Designing a nanobody against a bacterial zinc ribbon protein

The target is a bacterial C4-type zinc ribbon domain-containing protein: MIQPQTELLVALNHLELMIHEATDEAPKLKAMGFKIDGLEQLQKAQADLEKQLEPAILKQYHRLRQRNGRPVVPVINGNCCGCYIKIPTAQASDAQKNQTLATCGNCGRFLYWPSE

The starting nanobody, numbered sequentially rather than by an antibody scheme: QVQLVESGGGLVQAGGSLRLSCTASGRTSIINVMAWFRQAPGKERDRVSAINLNNGETWYHDSVKGRFTISRDNAKNTVYLQMNSLKPEDTAVYYCAADGFPFIDIDDDYDYWGQGTQVTVSS

Predicted complex (target, then binder):
């Protein structure tokens, strides 16, 4: 079972990546004949997700986004994929990975462990 | 959420010492820096000292360097501020604060705050 705030953070991060692609790539895609629909729907979904996050967590998410980008990253092979430092074995070996809200001690990014 | 509870404030004569404690509870796995702030009447809140909970790096305001020492006990989720050679101008409400960023250079936009403890230094 994934901690609800972690699930919301992963979803918000994915939405913001889609919004960024739609805004930065829109002139190029429109010039090539592609339609850029749904941006307002994505922005509405972003706002709805942000309302479900605890205020302090949302604040930290935005600080991470502004500082370095990628505020939510996976742990792969024991490493934080944002700063590539190894996550302490005790934290990474928790039998209930993703059941607690976790951050990287080196960079502050929110962590999740992908499913297999 | 994270809750912070300060203790150790009180009345002390100039030249004396006091040790403040701050214990964090709740979702402590998401905090990486803890700090002490103080606010005297009519003044803005200023950061006094900070510590990185992971690597032990510390920061001190120039007005307290050599007199105050911040330390941590990670097993107890507690930080301390040892205040020596106290002066009347150290009189203030002292606040414990904590943040999720592991950067000692953030100075006033901390995520979590305690209720404060009064320190009064008399002549």
């Amino acid at each position: 079972m994934i901690q609800p705030q972690t699930e919301l953070l992963v979803a918000l991060n994915h939405l913001e990546l889609m919004i960024h692609e739609a805004t930065d790539e829109a002139p190029k895609l429109k010039a090539m004949g592609f339609k850029i629909d749904g941006l307002e729907q994505l922005q509405k979904a972003q706002a709805d997700l942000e309302k479900q996050l605890e205020p302090a967590i949302l604040k930290q998410y935005h600080r991470l986004r502004q500082r370095n980008g990628r505020p939510v990253v996976p742990v792969i092979n024991g490493n934080c994929c944002g700063c590539y430092i190894k996550i302490p074995t005790a934290q990474a070996s928790d039998a209930q990975k993703n059941q607690t809200l976790a951050t990287c001690g080196n960079c502050g990014r929110f962590l999740y462990w992908p499913s297999e | 959420q994270v809750q912070l509870v300060e203790s150790g404030g009180g009345l002390v004569q100039a030249g004396g010492s006091l040790r403040l404690s701050c214990t964090a509870s709740g979702r402590t796995s998401i905090i990486n820096v803890m700090a002490w702030f103080r606010q005297a009447p009519g003044k803005e809140r200023d950061r006094v000292s900070a510590i990185n909970l992971n690597n032990g790096e510390t920061w001190y305001h120039d007005s307290v360097k050599g007199r105050f020492t911040i330390s941590r006990d990670n097993a107890k989720n507690t930080v301390y501020l040892q205040m020596n050679s106290l002066k009347p101008e150290d009189t203030a409400v002292y606040y414990c604060a904590a943040d999720g960023f592991p950067f000692i250079d953030i100075d006033d936009d901390y995520d979590y705050w305690g209720q404060g403890t009064q320190v009064t230094v008399s002549s």

All structures and shifts in binding here are computed predictions, with no measurement to confirm them.

1. The first candidate changes the binder's asparagine 32 to proline in CDR1 and aspartate 109 to asparagine in CDR3. Asn32 grazes the target's Thr103, Cys104 and Gly105, while Asp109 forms a salt bridge with its Lys59 and a backbone hydrogen bond to Arg63. Predicted binding is weaker, so the starting design remains the reference. No reliable pose emerges; proline may distort the loop, but the lost charge could also matter.

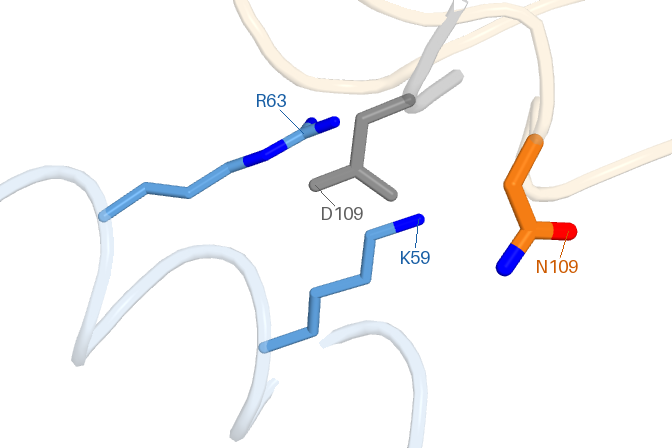
Aspartate 109 to asparagine beside the target's Lys59 and Arg63, with the old side chain gray, the new one orange and target residues blue. Here and below, any dashes link polar atoms that lie close in one sampled model; the text follows the consensus of the predictions, so the two can differ.

2. Aspartate 109 to asparagine now comes with phenylalanine 101 to leucine, in CDR3. The binder's Phe101 lies against the target's helical Arg63, Leu64 and Arg67. The modelled interface improves greatly, and this candidate becomes the reference. Leucine keeps Arg63 and Leu64, and the binder's Phe103 gains the target's Cys107, although Asn109 and Asp111 form no salt bridge with Lys59. A smaller hydrophobic side chain may seat the loop better, but neither change is tested alone.

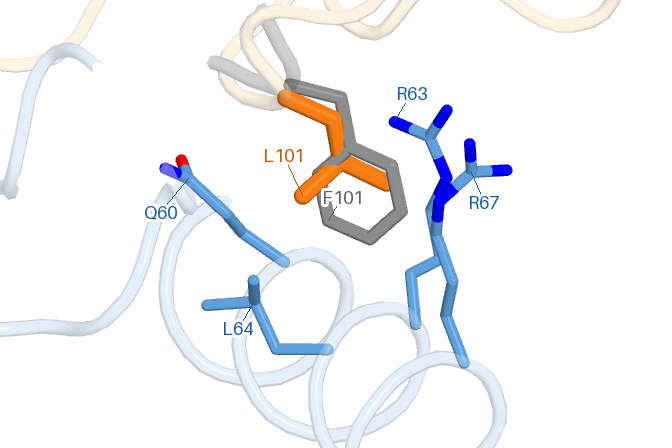
Phenylalanine 101 to leucine, with the target's Gln60, Arg63, Leu64 and Arg67.

3. Next come arginine 27 to asparagine in CDR1 and asparagine 54 to leucine in CDR2. Arg27 pairs with the target's Glu54 and rests on its Ile57 and Leu101; Asn54 hydrogen-bonds to the backbone of its Gly105. The pair weakens predicted binding and is dropped. Asn27 makes no lasting contact, and Leu54 touches Gly105 but has no side-chain group for hydrogen bonding. Either lost polar interaction could be responsible.

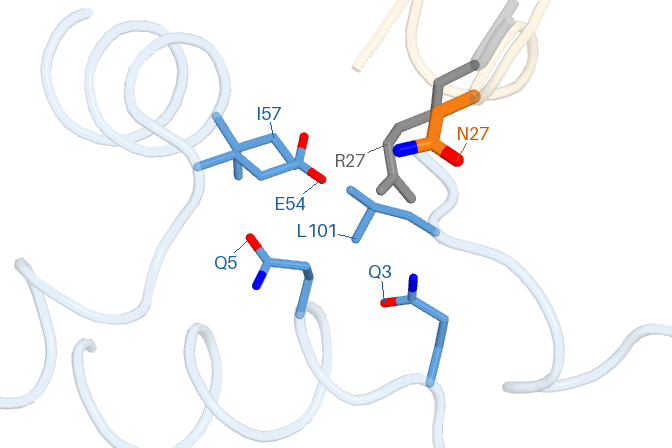
Arginine 27 to asparagine, near the target's Glu54, Ile57 and Leu101.

4. In CDR3, this candidate changes glycine 100 to valine and phenylalanine 103 to methionine. Gly100 just brushes the target's Gln60, and Phe103 sits against its Arg67 and Cys107. Predicted binding is much weaker. With no trustworthy pose, contacts cannot say whether the added bulk or the missing ring matters more.

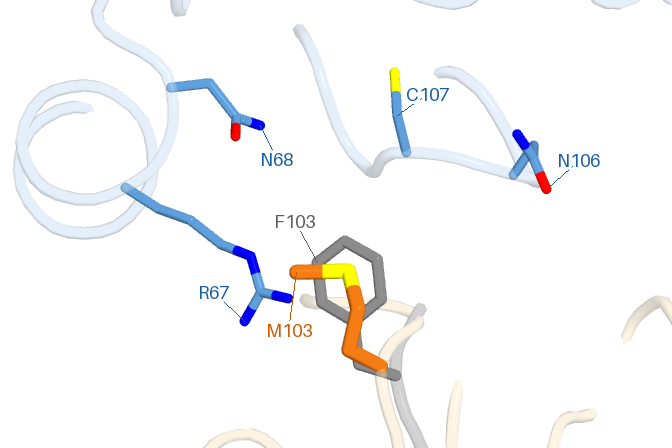
Phenylalanine 103 to methionine, with the target's Arg67, Asn68, Asn106 and Cys107.

5. Phenylalanine 103 to methionine is paired with proline 102 to alanine. Beside the binder's Phe103, Pro102 nestles against the target loop from Gly105 to Gly108. The modelled interface deteriorates, leaving the reference unchanged. Ala102 only skims Arg67, Met103 finds no steady partner, and the binder's Asn54 loses its hydrogen bond. Asp111 regains Lys59, but that apparently cannot make up for the tip of CDR3 leaving the target loop.

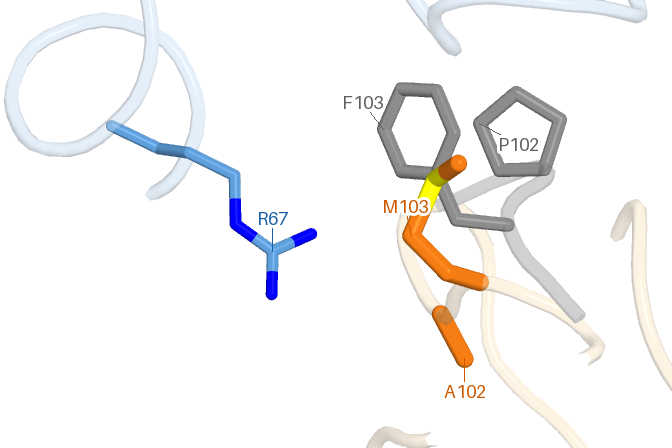
Proline 102 to alanine and phenylalanine 103 to methionine near the target's Arg67, with the old binder overlaid on the new pose.

6. Serine 29 to asparagine, in CDR1, accompanies glycine 100 to valine. Ser29 hydrogen-bonds to the backbone of the target's Leu101, while Gly100 lies lightly by its Gln60. The result is far weaker predicted binding. Asn29 preserves the bond and Val100 presses on Gln60, but the binder's Ile30 and Asn32 lose their hold on the target's Thr103. Valine may be nudging the binder out of place.

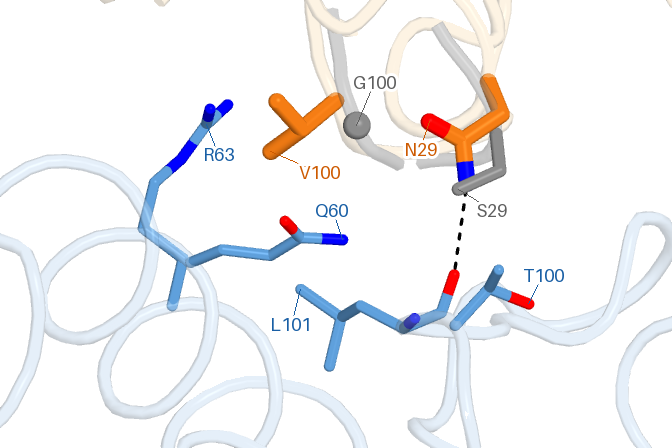
Serine 29 to asparagine and glycine 100 to valine, with the target's Gln60, Arg63, Thr100 and Leu101.

7. Two CDR3 changes meet here: glycine 100 to valine, by the target's Gln60, and proline 102 to alanine, against its Gly105 to Gly108 loop. The modelled interface deteriorates sharply, and no dependable pose is found. Glycine allows unusual backbone angles and proline restricts them, so replacing both could reshape the turn.

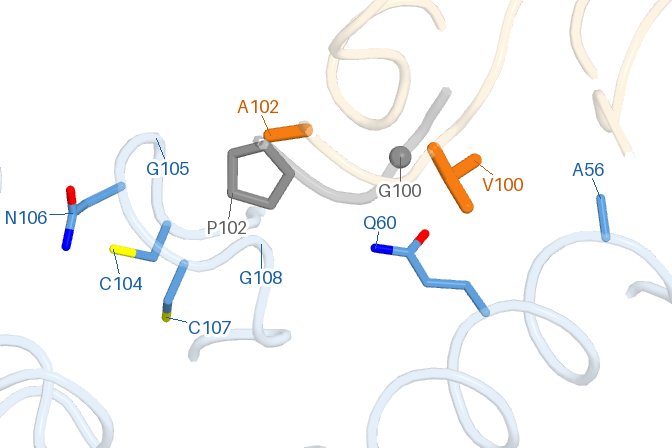
Glycine 100 to valine and proline 102 to alanine, with the target's Ala56, Gln60 and Cys104 to Gly108.

8. This candidate combines phenylalanine 103 to methionine with asparagine 109 to aspartate. Phe103 contacts the target's Arg67 and Cys107, whereas Asn109 hardly reaches Lys59 and Arg63. Predicted binding is essentially unchanged, and the reference stays. Met103 keeps only Arg67 and Asp109 remains marginal, while the binder's Asp108 and Asp111 form salt bridges with Arg63 and Lys59, respectively. Both changes may be neutral, or their effects may cancel.

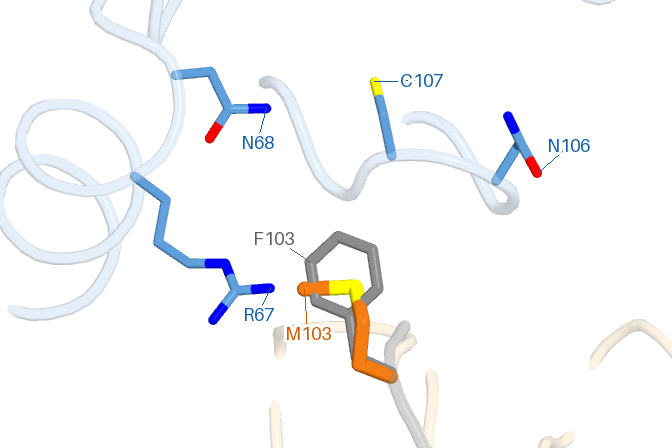
Phenylalanine 103 to methionine, beside the target's Arg67, Asn106 and Cys107.

9. Glycine 100 to valine is tried alone, at the binder's faint contact with the target's Gln60. Predicted binding becomes much weaker, with no credible pose. Valine is therefore enough to do the damage, and may explain the earlier losses that included it. The position probably needs either glycine's small size or its backbone freedom.

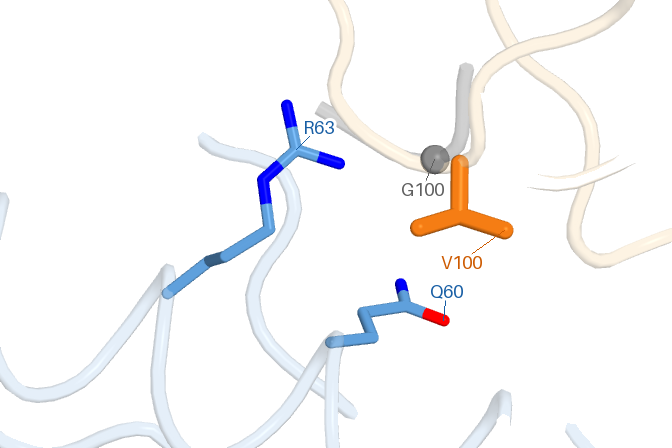
Glycine 100 to valine, near the target's Gln60 and Arg63.

10. Aspartate 99 to asparagine joins proline 102 to alanine in CDR3. Asp99 forms a salt bridge with the target's Arg63, and Pro102 rests on its Gly105 to Gly108 loop. There is a large deterioration in the modelled interface, and the binder cannot be placed with confidence. Removing a charge and a rigid ring may loosen both contacts, though their shares cannot be separated.

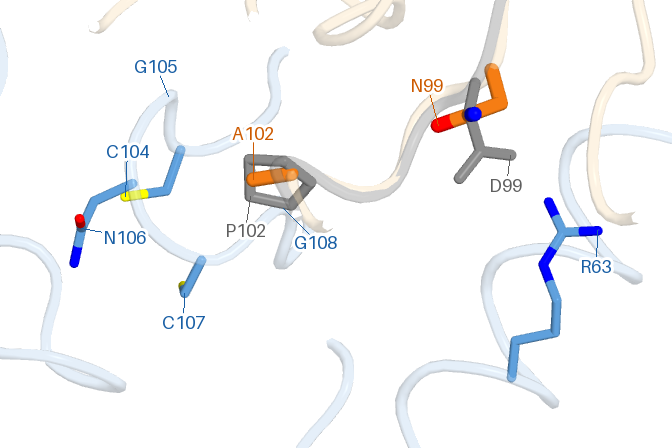
Aspartate 99 to asparagine and proline 102 to alanine, with the target's Arg63 and Cys104 to Gly108.

11. Farther along CDR3, the changes are tyrosine 110 to glycine and aspartate 111 to glycine. Tyr110 grazes the target's Lys59, and in the reference Asp111 pairs with its Arg63. Predicted binding is stronger, making this the new reference. The glycines contribute little contact, but the binder's Asp108 takes up Arg63, its Asn109 makes a backbone hydrogen bond to Lys59, and its Leu101 reaches Gln60. Flexibility may let CDR3 settle against the helix, even as Ser29 and Asn32 in CDR1 lose hydrogen bonds.

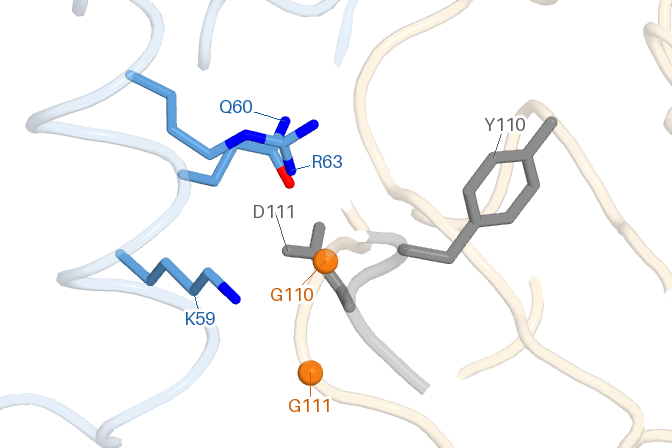
Tyrosine 110 to glycine and aspartate 111 to glycine, with the target's Lys59, Gln60 and Arg63.

12. Proline 102 to alanine is the sole change, where the binder's ring lies along the target's Gly105 to Gly108. The modelled interface deteriorates markedly. Alanine retains only Asn106 and Cys107, and new hydrogen bonds from the binder's Asn32 do not compensate. Proline probably supplies both a snug surface and a preformed bend.

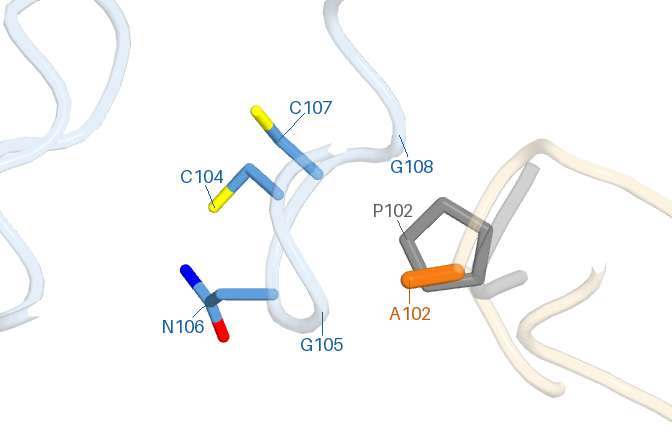
Proline 102 to alanine, beside the target's Cys104 to Gly108.

13. Serine 29 to asparagine is tested by itself. In the current reference, Ser29 only brushes the target's Leu101 and Thr103. The modelled interface improves, and the change is carried forward. Asn29 hydrogen-bonds to the backbone of the target's Leu101, its longer side chain plausibly spanning a gap that serine no longer can. This also points to valine as the problem in candidate 6.

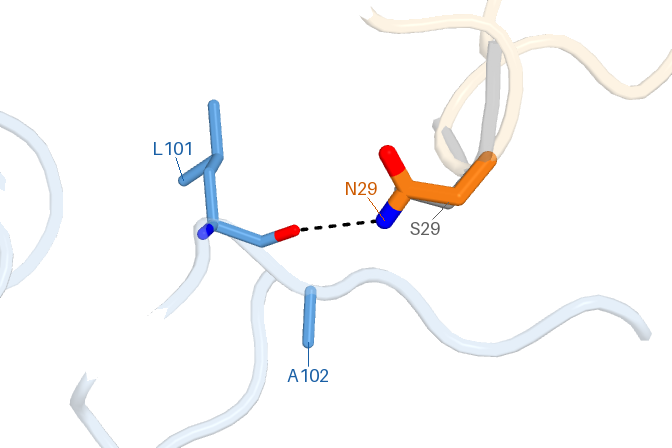
Serine 29 to asparagine, next to the target's Leu101 and Ala102.

14. With Asn29 in place, proline 102 to alanine again alters the residue lying on the target's Gly105 to Gly108. Predicted binding is far weaker. Ala102 merely skims Gly105 and Asn106, and the binder's Phe103 loses the target's Cys107, suggesting that proline also helps position its neighbor.

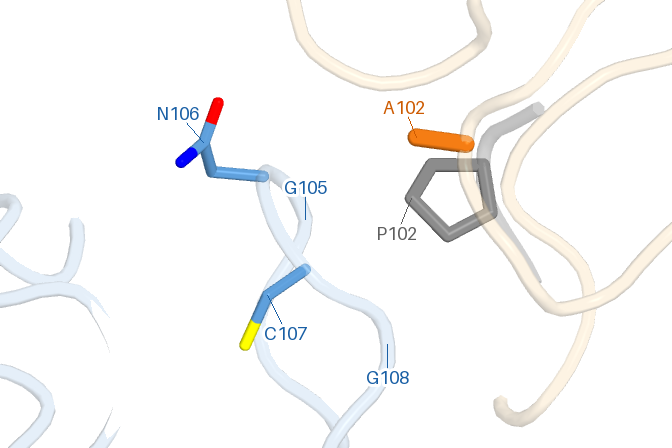
Proline 102 to alanine, with the target's Gly105, Asn106, Cys107 and Gly108.

15. The same reference receives glycine 100 to valine and proline 102 to alanine. Gly100 lightly touches the target's Gln60 and Gly108, and Pro102 covers the adjoining loop. The modelled interface deteriorates substantially. Val100 meets the target's Gln60 and Thr103, but Ala102 keeps only Asn106 and Cys107, and the binder's Leu101 loses Gln60. CDR1 gains contacts, which seem a poor substitute for a well-fitted CDR3 turn.

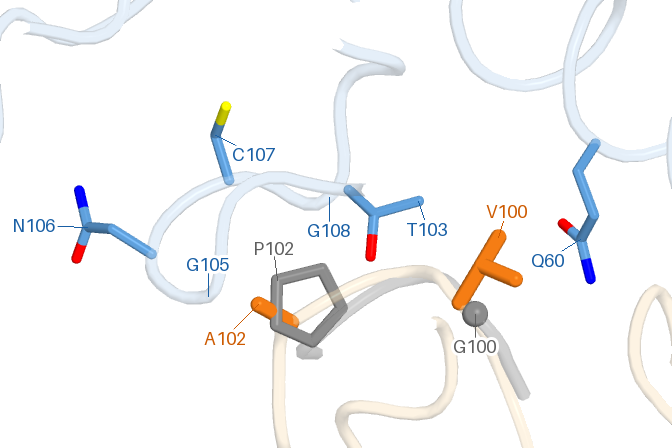
Glycine 100 to valine and proline 102 to alanine, with the target's Gln60, Thr103 and Gly105 to Gly108.

16. Valine 33 to serine, in CDR1, comes with asparagine 109 to aspartate. Val33 has no stable target contact, while Asn109 makes backbone hydrogen bonds to the target's Lys59 and Arg63. Stronger predicted binding makes this the reference. Asp109 keeps those bonds and adds a salt bridge with Lys59; the binder's Asn32 regains the target's Thr103, while Pro102 gives up Asn106 and Gly108. The charge may be better placed now than in candidate 8, although Ser33, still out of contact, could help indirectly.

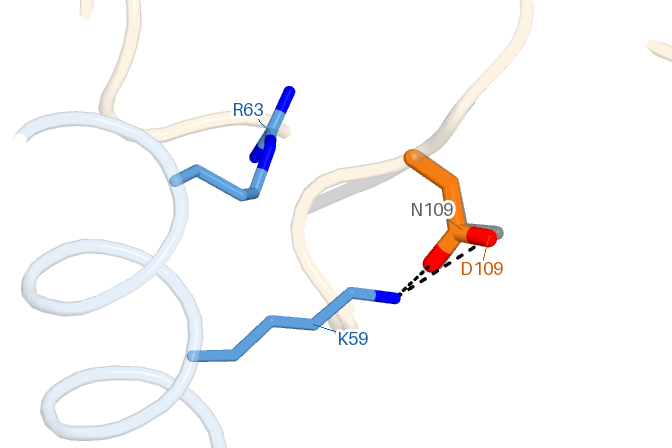
Asparagine 109 to aspartate, beside the target's Lys59 and Arg63.

17. This candidate changes isoleucine 30 to valine in CDR1 and isoleucine 106 to glutamate in CDR3. Ile30 rests on the target's Leu101 and Thr103, and Ile106 grazes its Arg63. Predicted binding turns out much weaker. The shorter Val30 loses Thr103, and Glu106 finds no steady partner despite the nearby arginine. Lost packing or another charge in an already acidic loop could be the cause.

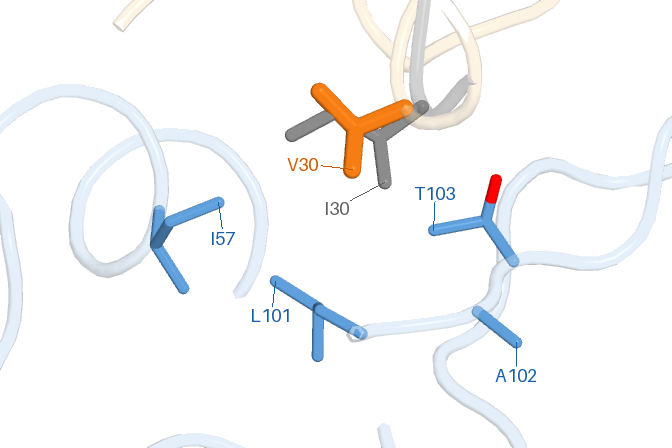
Isoleucine 30 to valine, with the target's Ile57, Leu101, Ala102 and Thr103.

18. Arginine 27 to tyrosine is combined with leucine 101 to phenylalanine. Arg27 pairs with the target's Glu54 and touches its Leu101; the binder's own Leu101 contacts Gln60, Arg63, Leu64 and Gly108. The modelled interface deteriorates greatly, and both changes are discarded. Tyr27 replaces the salt bridge with a hydrogen bond. Phe101 trades Gln60 and Gly108 for Arg67, while the binder's Phe103 loses Cys107 and Asp109 loses its salt bridge. The larger ring may displace CDR3, consistent with candidate 2, but tyrosine could contribute too.

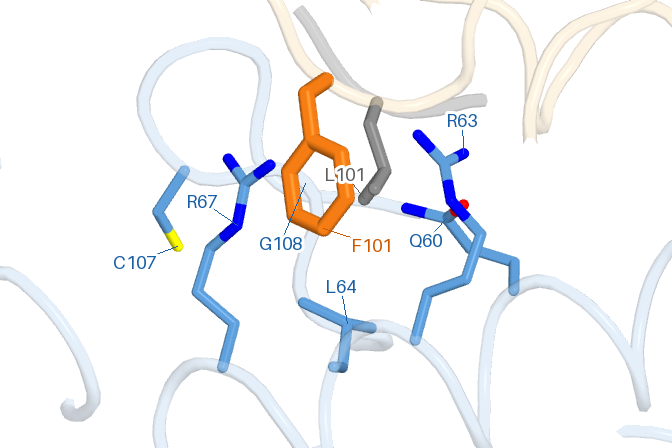
Leucine 101 to phenylalanine, with the target's Gln60, Arg63, Leu64, Arg67, Cys107 and Gly108.

The best design overall is candidate 16: QVQLVESGGGLVQAGGSLRLSCTASGRTNIINSMAWFRQAPGKERDRVSAINLNNGETWYHDSVKGRFTISRDNAKNTVYLQMNSLKPEDTAVYYCAADGLPFIDIDDDGGYWGQGTQVTVSS

It differs from the start by Asn29, Ser33, Leu101, Gly110 and Gly111, with Asp109 restored. Its predicted binding is far stronger, and its interface is modelled with confidence.

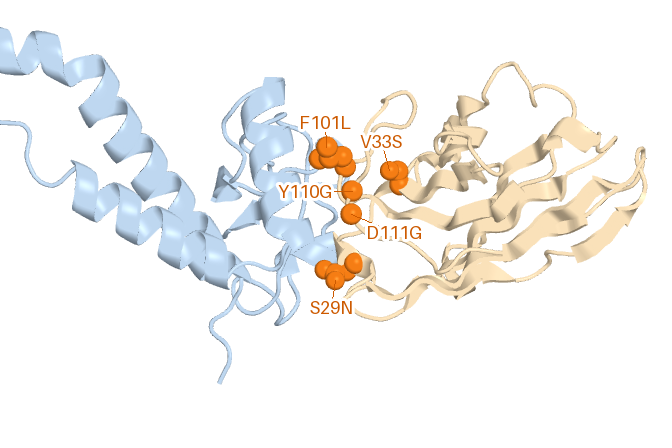
The final complex, with the target pale blue, the binder pale orange and side chains that differ from the start as orange spheres.

The predictions favor a CDR3 that fits between the target's Gln60 to Arg67 helical stretch and its loop around Cys107. The clearest preferences are the binder's tiny Gly100 and rigid Pro102, since valine and alanine, respectively, each greatly weaken predicted binding alone. Leucine appears better suited than phenylalanine between them, and Phe103 covers Arg67 and Cys107, though methionine is tolerated in one pairing.

The target's basic helix is met by acidic side chains: Asp99 and Asp108 for Arg63, and Asp109 for Lys59. More charge is not automatically favored, as the glycine pair at 110 and 111 improves the modelled interface despite removing an aspartate.

Elsewhere, the predictions favor a positive Arg27 for the target's Glu54, hydrophobic Ile30 against its Leu101 and Thr103, and asparagines at 29, 32 and 54 to hydrogen-bond with its Leu101 to Gly105 loop. Of these, only Asn29 is tested alone. Above all, they argue against adding bulk at binder position 100 or giving up the proline at 102, even when new contacts appear elsewhere.